Reading a nanobody interface, step by step

The starting design is a nanobody that sits against helices and a neighbouring loop of a nuclear transport factor 2 family protein from Mucilaginibacter. All structures and outcomes here are computed, with no experimental check.

Target: MAEKLEFNCTQDDLQNLIKGNTLIADFLNDLFTEPAKYAQMCTALQSYHRNDGGSPEVHSFTIENTAFDANAMLGRFRCRFKVMYHYTCSDVHNTAGDTIDWTFKITHQTLQLTGEEVLERDGDEF

Starting design: DVQLQESGGGLVQAGGSLRLSCAASGSILSFGMVGWWRQAPGKEREFVARIIGGGDIYLADSVKGRFTISIDSAENTLALQMNRLKPEDTAVYYCFAHRGSTYWGQGTQVTVSS

Predicted starting complex, target first:
Amino acid sequence: MAEKLEFNCTQDDLQNLIKGNTLIADFLNDLFTEPAKYAQMCTALQSYHRNDGGSPEVHSFTIENTAFDANAMLGRFRCRFKVMYHYTCSDVHNTAGDTIDWTFKITHQTLQLTGEEVLERDGDEF
Amino acid sequence: DVQLQESGGGLVQAGGSLRLSCAASGSILSFGMVGWWRQAPGKEREFVARIIGGGDIYLADSVKGRFTISIDSAENTLALQMNRLKPEDTAVYYCFAHRGSTYWGQGTQVTVSS
Repeated sequence: MAEKLEFNCTQDDLQNLIKGNTLIADFLNDLFTEPAKYAQMCTALQSYHRNDGGSPEVHSFTIENTAFDANAMLGRFRCRFKVMYHYTCSDVHNTAGDTIDWTFKITHQTLQLTGEEVLERDGDEF
Repeated sequence: DVQLQESGGGLVQAGGSLRLSCAASGSILSFGMVGWWRQAPGKEREFVARIIGGGDIYLADSVKGRFTISIDSAENTLALQMNRLKPEDTAVYYCFAHRGSTYWGQGTQVTVSS
């Protein structure tokens, strides 16, 4: 399953990125200063863990390994995050680290993000 | 629900300093992201600074080198140290915290006179 997200950006922000006035890492960090967009990404990252049990939660992530090709209007980055698990019987909180690689395409002023596919070995194959 | 309360705003001359604080009803360290936004009269709100849970800090270009964001875990507060203030920094400053939902404070006025 690959998660998908879609965000808008302004024409000014896009032109600054294309012209090289803004580094791709700064462009992406600026995008995710919006709490609603940050929350949407946290939810998408959390969904990669929906079958783990333990009520997995993702409350934060950081961005690394950014790249952008202005000729193709394509880019990539990695989200690094922790998953918090809560087990009601023991009131134990466990955490695990994970990363999800994202690719994105910019069409006009829309960023279309696709998270890497992580295969699930249930349902469809049986 | 989470309650956030800002303090430390006021009137200061250009070049001066102010320190804002944001108190939270729950543990400030329990949030995935905490930070500050501001809104000047007649303008859209503007990002200022945030801290992500592991200590990753990001500041808007307009305040880099002048503002510092930090958490005081002993006092359970988020702070914004504002140095070399300019009239352009005049705004209502809002604390925010994110964990599942986003919570906002009521705001504190900062006025920088020339």

Numbering is sequential along each chain rather than by an antibody scheme. The binder's framework residues Trp37, Arg45, Phe47 and Trp104 meet the target's stretch from Thr33 to Pro35. Its CDR1 touches target Tyr38, CDR2 spans from target Asn29 to Thr62, and CDR3 reaches target Pro35, Tyr38, Ala39 and His59. Each step mutates the running best, initially this design, and is compared with it.

Binder Met33 (CDR1) rests on target Tyr38, Ile52 (CDR2) on target Tyr38 and Thr62, Arg99 (CDR3) on target His59, and Thr102 (CDR3) on target Pro35. Do p.Met33Ser, p.Ile52Val, p.Arg99Val and p.Thr102Ser together give a stronger binder, a weaker binder or no change? A much weaker binder is predicted, with no reliable placement on the target. Every side chain shrinks, which may hollow out the interface, but no single mutation can be blamed.

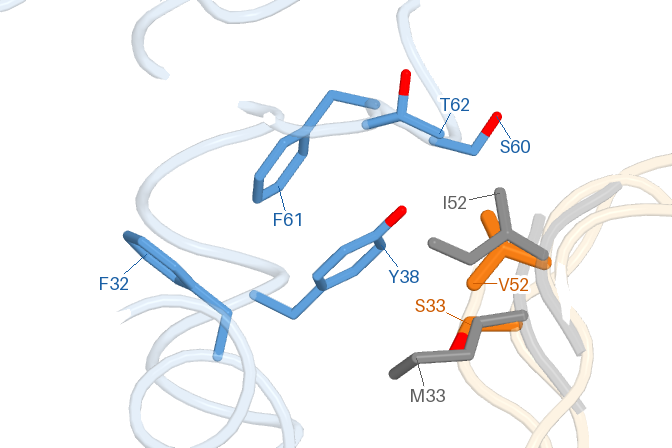
Mutations p.Ile52Val and p.Met33Ser are laid onto the earlier pose near target Tyr38 and Thr62, with old side chains gray, new ones orange and target residues blue. Only one of the repeated predictions is pictured each time, with dashes for its possible hydrogen bonds; the discussion ignores those that don't recur across predictions.

Binder Tyr58, in CDR2, lies against target Asn29, Asp30 and Thr33 and hydrogen-bonds to that aspartate. Is p.Tyr58Asn affinity-enhancing, affinity-reducing or affinity-neutral? Strongly affinity-reducing, in the prediction, and the docking becomes uncertain. Asparagine can donate hydrogen bonds, but is probably too short to reach this helix as tyrosine does.

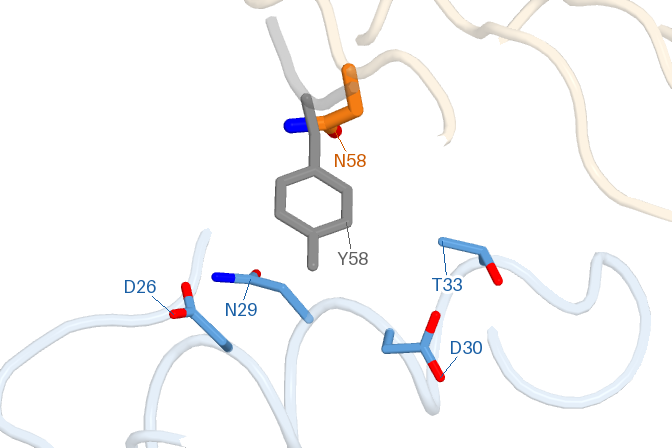
Mutation p.Tyr58Asn is shown with target Asp26, Asn29, Asp30 and Thr33.

Binder Gly32 (CDR1) grazes target His59 and Ser60, binder His98 (CDR3) lies on target Tyr38 and Ala39, and binder Ile52 and Tyr58 sit as before. Would a variant with p.Gly32Gln, p.Ile52Ser, p.Tyr58Asn and p.His98Tyr outcompete the running best? No, it is expected to lose badly, and no dependable pose emerges. Since p.Tyr58Asn does this alone, the result says little about its companions.

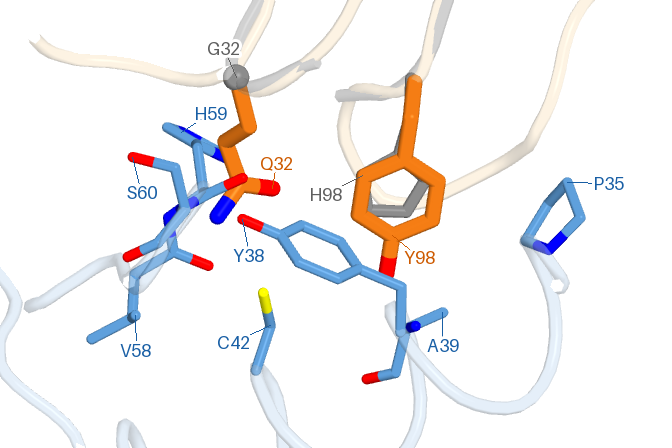
Mutations p.His98Tyr and p.Gly32Gln are laid onto the earlier pose near target Tyr38, Ala39, His59 and Ser60.

Binder Tyr58 offers the target's Asp30 helix both a ring and a hydroxyl. What is p.Tyr58Ile likely to do to binding? It is predicted to diminish it sharply, leaving the binder without a settled position. Isoleucine is short, branched and unable to hydrogen-bond through its side chain, so nonpolar bulk alone seems a poor match for this acidic patch.

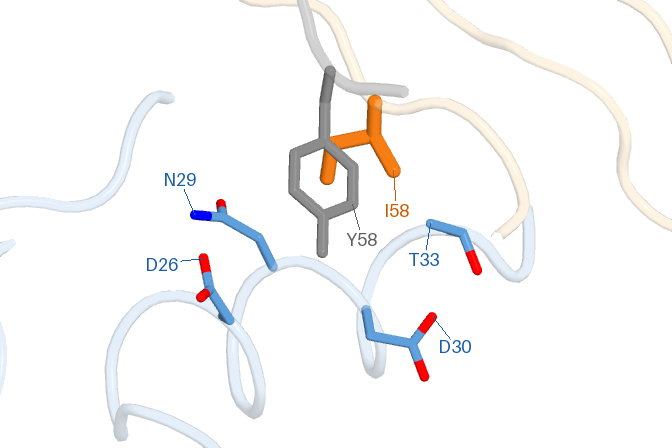
Mutation p.Tyr58Ile appears beside target Asp26, Asn29, Asp30 and Thr33.

Does p.Tyr58Arg, replacing the same ring on target Asn29, Asp30 and Thr33, reduce the binder's hold? No, the modelled hold becomes firmer, and this variant becomes the running best. Binder Arg58 forms salt bridges with target Asp26 and Asp30 while still leaning on Asn29. A long side chain with a positive tip plausibly suits these carboxylates, which lie a helical turn apart.

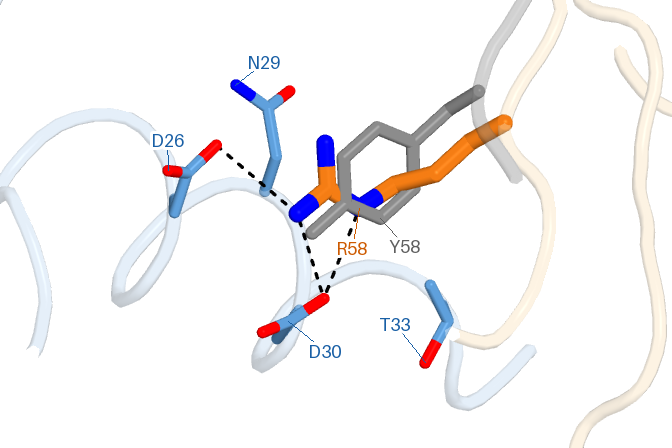
Mutation p.Tyr58Arg is drawn with target Asp26, Asn29, Asp30 and Thr33.

In this running best, binder Phe96, at the base of CDR3, sits against target Pro35. Does p.Phe96Leu make the binder stick better? No, predicted binding is far worse. Leucine still meets target Pro35, and binder Ile52 picks up contact with target Thr62, so the contacts do not explain the drop. The aromatic ring may support the binder's own structure.

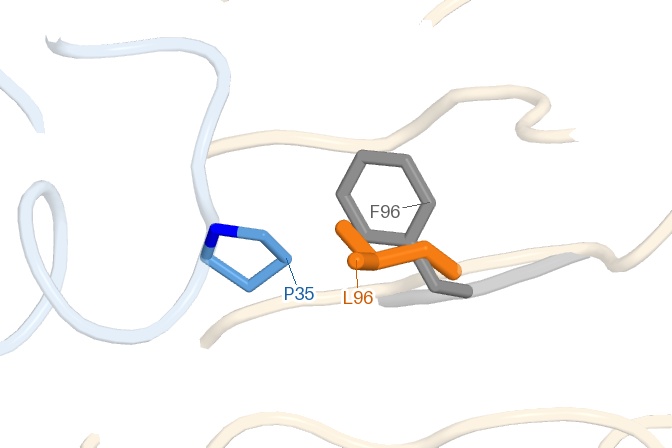
Mutation p.Phe96Leu is shown next to target Pro35.

Binder His98 covers target Tyr38 and Ala39. Which bin does p.His98Tyr belong in: stronger binder, weaker binder or no change? Stronger binder, by prediction, and the mutation joins Arg58 in the running best. Tyrosine keeps the old contacts and extends to target Cys42 and His59. Its longer ring appears to fit the space between helix and loop, a benefit hidden when it came with other mutations earlier.

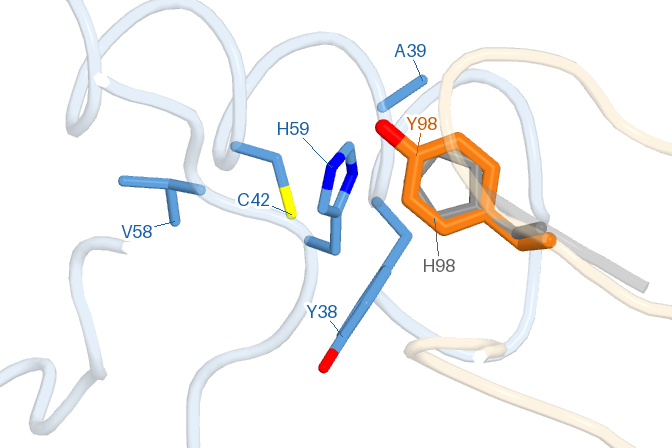
Mutation p.His98Tyr is shown among target Tyr38, Ala39, Cys42 and His59.

Binder Arg58 now pairs with target Asp26 and Asp30, hydrogen-bonds to the Asp26 backbone and touches Asn29. Does p.Arg58Gln enhance affinity, reduce it or leave it alone? It reduces predicted affinity. Glutamine retains target Asn29 and hydrogen-bonds to Asp30, but loses Asp26 and the salt bridges, probably for want of reach and charge. Binder Ile52 also leaves target Tyr38, and new hydrogen bonds from binder Arg50 and Gly100 do not compensate.

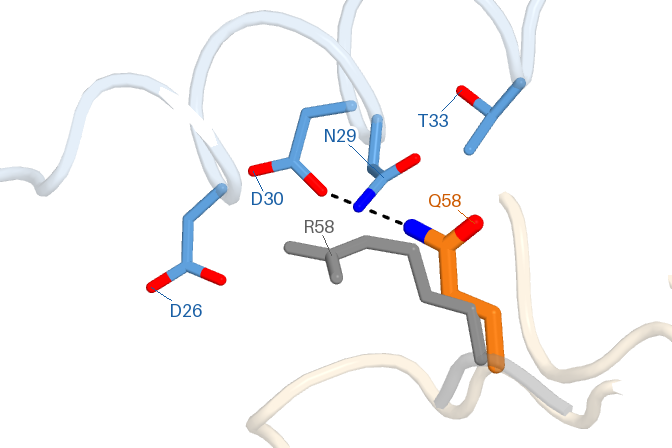
Mutation p.Arg58Gln appears with target Asp26, Asn29, Asp30 and Thr33.

Binder Gly53, in CDR2, only brushes target Ser60. Would the p.Gly53Val variant outcompete the running best? Plausibly not, as they look evenly matched in the prediction, and glycine stays. Valine makes the same marginal contact, suggesting an interface edge with spare room but little for a nonpolar group to grip.

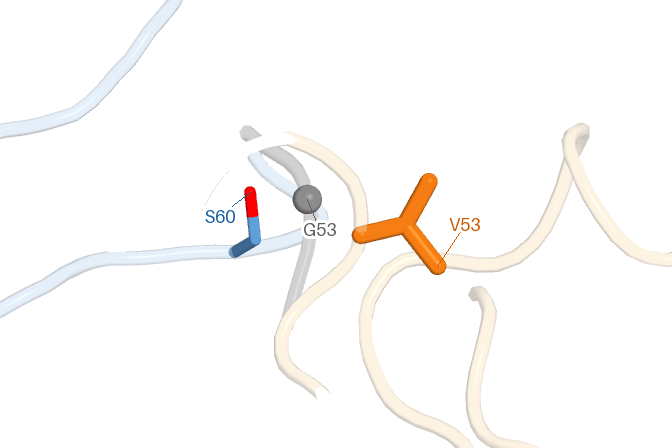
Mutation p.Gly53Val is drawn beside target Ser60.

Binder Tyr98 lies among target Tyr38, Ala39, Cys42 and His59. How is p.Tyr98Ser likely to affect binding? It diminishes computed binding. Serine only skims target Pro35 and Ala39. It keeps a hydroxyl but lacks the ring, which suggests that filling this space is what matters.

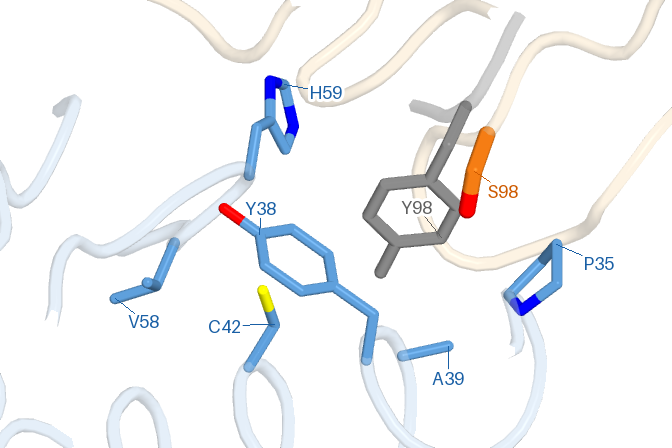
Mutation p.Tyr98Ser is shown near target Pro35, Tyr38, Ala39, Cys42 and His59.

Does p.Gly53Arg, at the glycine that skirts target Ser60, loosen the binder's hold? No, the predicted hold is about the same, and the mutation is not kept. Arginine makes only glancing contact with target Ser60 and Met84. Like valine, it seems to be accommodated without finding a useful partner.

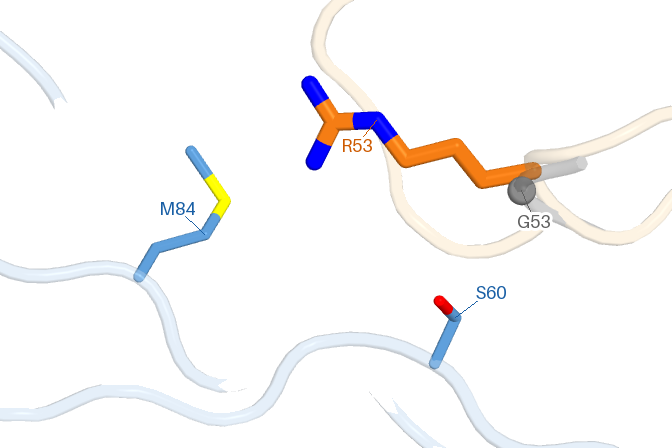
Mutation p.Gly53Arg appears near target Ser60 and Met84.

Binder Phe31 (CDR1) has no lasting target contact, Gly53 brushes target Ser60, Arg58 pairs with target Asp26 and Asp30, and Arg99 lies on target His59. Do p.Phe31Asn, p.Gly53Asp, p.Arg58Tyr and p.Arg99Phe together make the binder stick better? Yes, predicted binding improves, and all four join Tyr98 in the running best.

Binder Asn31 hydrogen-bonds to target Lys82 and, through its backbone, to Ser60, and rests on Met84. Binder Asp53 also bonds to target Ser60, while binder Phe99 covers target His59 and Met84. The restored Tyr58 regains its original contacts and bonds to the target's Asp26 backbone. Binder Arg50 and the Gly100 backbone add hydrogen bonds to target Asn29 and His59, respectively. Broader engagement of the target's loop and strand may outweigh the lost salt bridges, though no mutation's share is isolated.

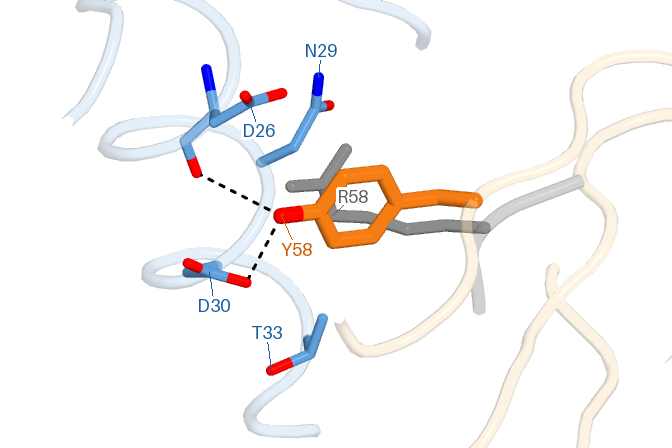
Mutation p.Arg58Tyr is shown with target Asp26, Asn29, Asp30 and Thr33.

Binder Ser30 (CDR1) grazes target Lys82, Gly32 grazes target His59 and Ser60, Asp53 bonds to target Ser60, and Phe99 covers target His59 and Met84. Do p.Ser30Trp, p.Gly32His, p.Asp53Tyr and p.Phe99His yield a stronger binder, a weaker one or no change? A far weaker one is predicted. Binder Trp30 finds no stable partner, His32 and Tyr53 merely skim target Ser60 and Lys82 respectively, and His99 keeps only target His59. Binder Asn31 loses its bond to target Lys82, and Ile52 leaves target Tyr38. The new rings may jointly disturb this polar edge.

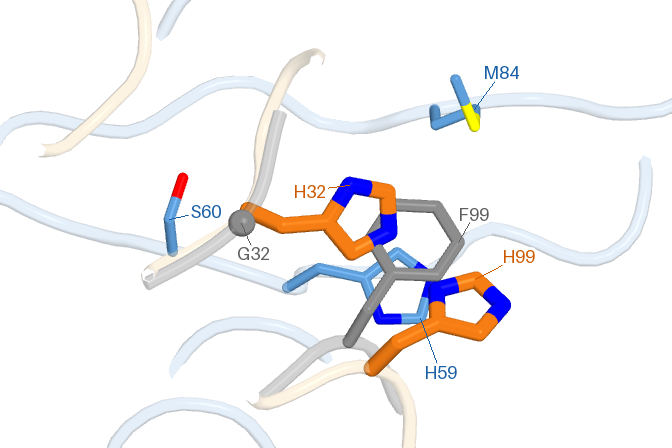
Mutations p.Phe99His and p.Gly32His are drawn near target His59, Ser60 and Met84.

Binder Phe96 now has no consistent contact with the target. Is p.Phe96Pro enhancing, reducing or neutral for affinity? Heavily reducing, as computed. Proline touches target Pro35, but binder Tyr58 loses its bond to the target's Asp26 backbone and binder Phe99 leaves target Met84. As with leucine, removing the ring may unsettle the binder itself, and proline also restricts the backbone.

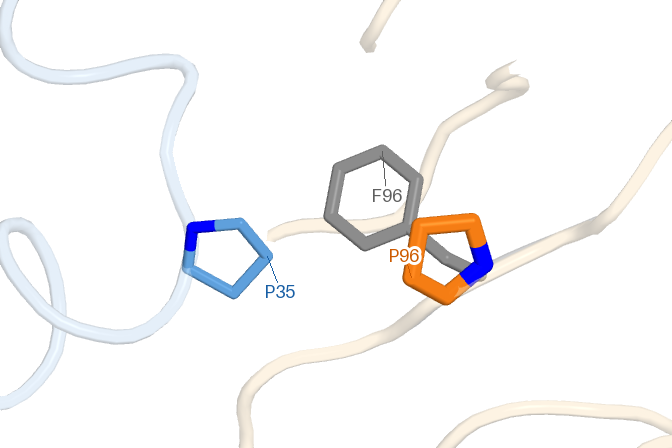
Mutation p.Phe96Pro appears beside target Pro35.

Binder Tyr98 still touches target Tyr38, Ala39, Cys42 and His59. Would the p.Tyr98Trp variant outcompete the running best? No, it is predicted to lose by a wide margin. Tryptophan keeps these contacts and adds a hydrogen bond to the target's His59 backbone, while binder Thr102 leaves target Pro35. The contacts hardly explain so large a loss, though the bigger ring may displace CDR3.

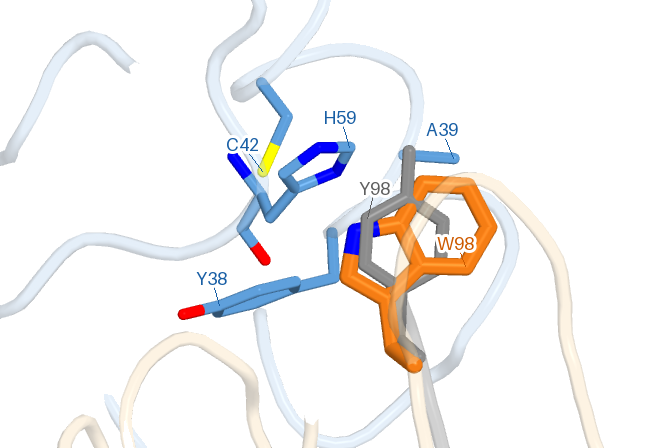
Mutation p.Tyr98Trp is shown among target Tyr38, Ala39, Cys42 and His59.

Binder Gly32 skims the target's His59 loop, Arg50 (CDR2) bonds to target Asn29, Tyr58 grips the target's Asp30 helix, and Tyr98 sits by target Tyr38. What are p.Gly32Arg, p.Arg50Tyr, p.Tyr58Leu and p.Tyr98Leu together likely to do? Predicted binding falls steeply, and no trustworthy pose remains. The causes cannot be separated, although leucine at position 58 lacks a polar tip, just as isoleucine does.

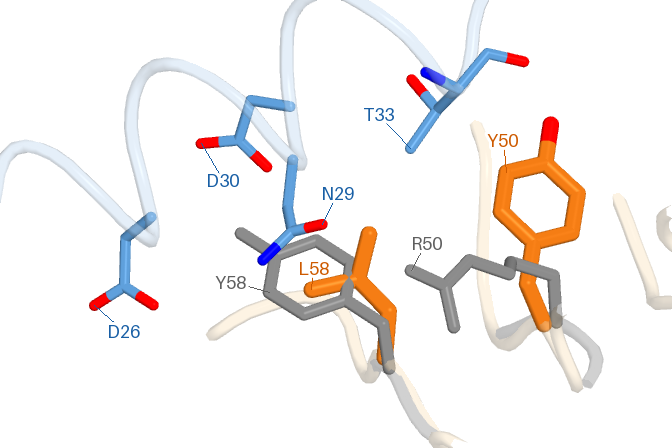
Mutations p.Tyr58Leu and p.Arg50Tyr are laid onto the earlier pose near target Asp26, Asn29, Asp30 and Thr33.

Binder Tyr58 bonds to target Asp30 and the Asp26 backbone while covering Asn29 and Thr33. Does p.Tyr58Ser weaken the hold? Yes, the modelled hold is greatly reduced. Serine makes no lasting target contact, presumably because its hydroxyl falls short. Binder Asp53 trades its bond to target Ser60 for a salt bridge with Lys82, and binder Thr102 slips off target Pro35.

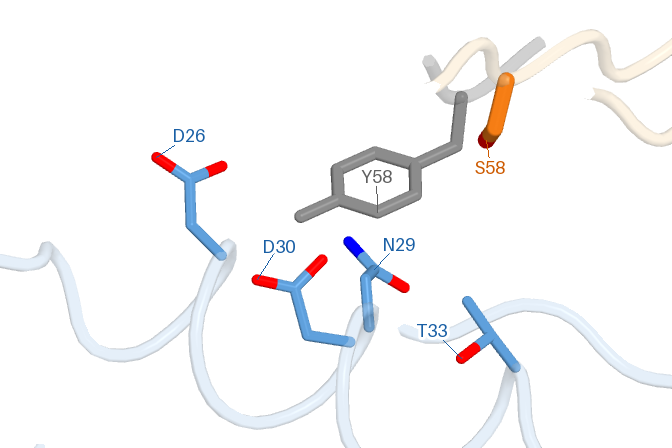
Mutation p.Tyr58Ser is drawn with target Asp26, Asn29, Asp30 and Thr33.

Binder Asn31 engages target Ser60, Lys82 and Met84, Phe96 has no regular partner, and both tyrosines, 58 and 98, sit as before. Do p.Asn31Asp, p.Tyr58Met, p.Phe96Ile and p.Tyr98Trp together improve binding? No, it is predicted to be much worse. Binder Asp31 forms a salt bridge with target Lys82 but loses Ser60, Met58 covers the helix without hydrogen bonds, Ile96 touches target Pro35, and Trp98 again bonds to the target's His59 backbone. Binder Arg50 and Phe99 lose target Asn29 and Met84, respectively. Because p.Tyr98Trp is costly alone, the others cannot be judged individually.

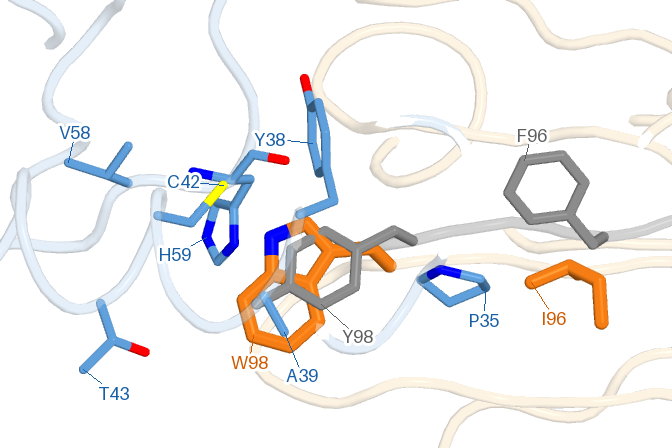
Mutations p.Tyr98Trp and p.Phe96Ile appear near target Pro35, Tyr38, Ala39, Cys42 and His59.

The best design overall carries p.Phe31Asn, p.Gly53Asp, p.His98Tyr and p.Arg99Phe, with position 58 back at tyrosine. It has a confidently modelled interface and is predicted to bind far better than the start.

Final design: DVQLQESGGGLVQAGGSLRLSCAASGSILSNGMVGWWRQAPGKEREFVARIIDGGDIYLADSVKGRFTISIDSAENTLALQMNRLKPEDTAVYYCFAYFGSTYWGQGTQVTVSS

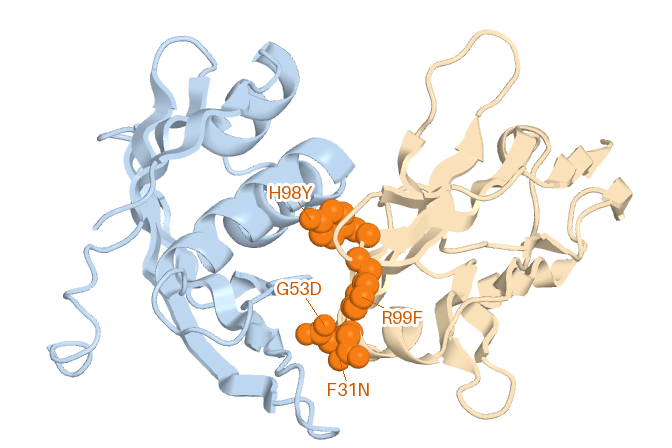
The final complex shows the target in pale blue, the binder in pale orange and side chains that differ from the start as orange spheres.

The predictions favor a long side chain with a hydrogen-bonding tip at binder position 58, facing target Asp26, Asn29 and Asp30. Arginine or tyrosine suits it, while shorter or nonpolar replacements fare worse. At binder position 98, between target Tyr38 and His59, they favor tyrosine over both the smaller histidine and serine and the larger tryptophan. They also favor keeping binder Phe96, even when it hardly meets the target.

Toward target His59, Ser60, Lys82 and Met84, the favored binder combination is polar Asn31 and Asp53 with aromatic Phe99, supported only as a group. Binder Met33 and Ile52 cover target Tyr38, while binder Trp37, Phe47, Thr102 and Trp104 cover target Thr33 to Pro35. The predictions argue against shrinking several packing residues at once, crowding the polar edge with rings, or assuming that an extra contact means tighter binding.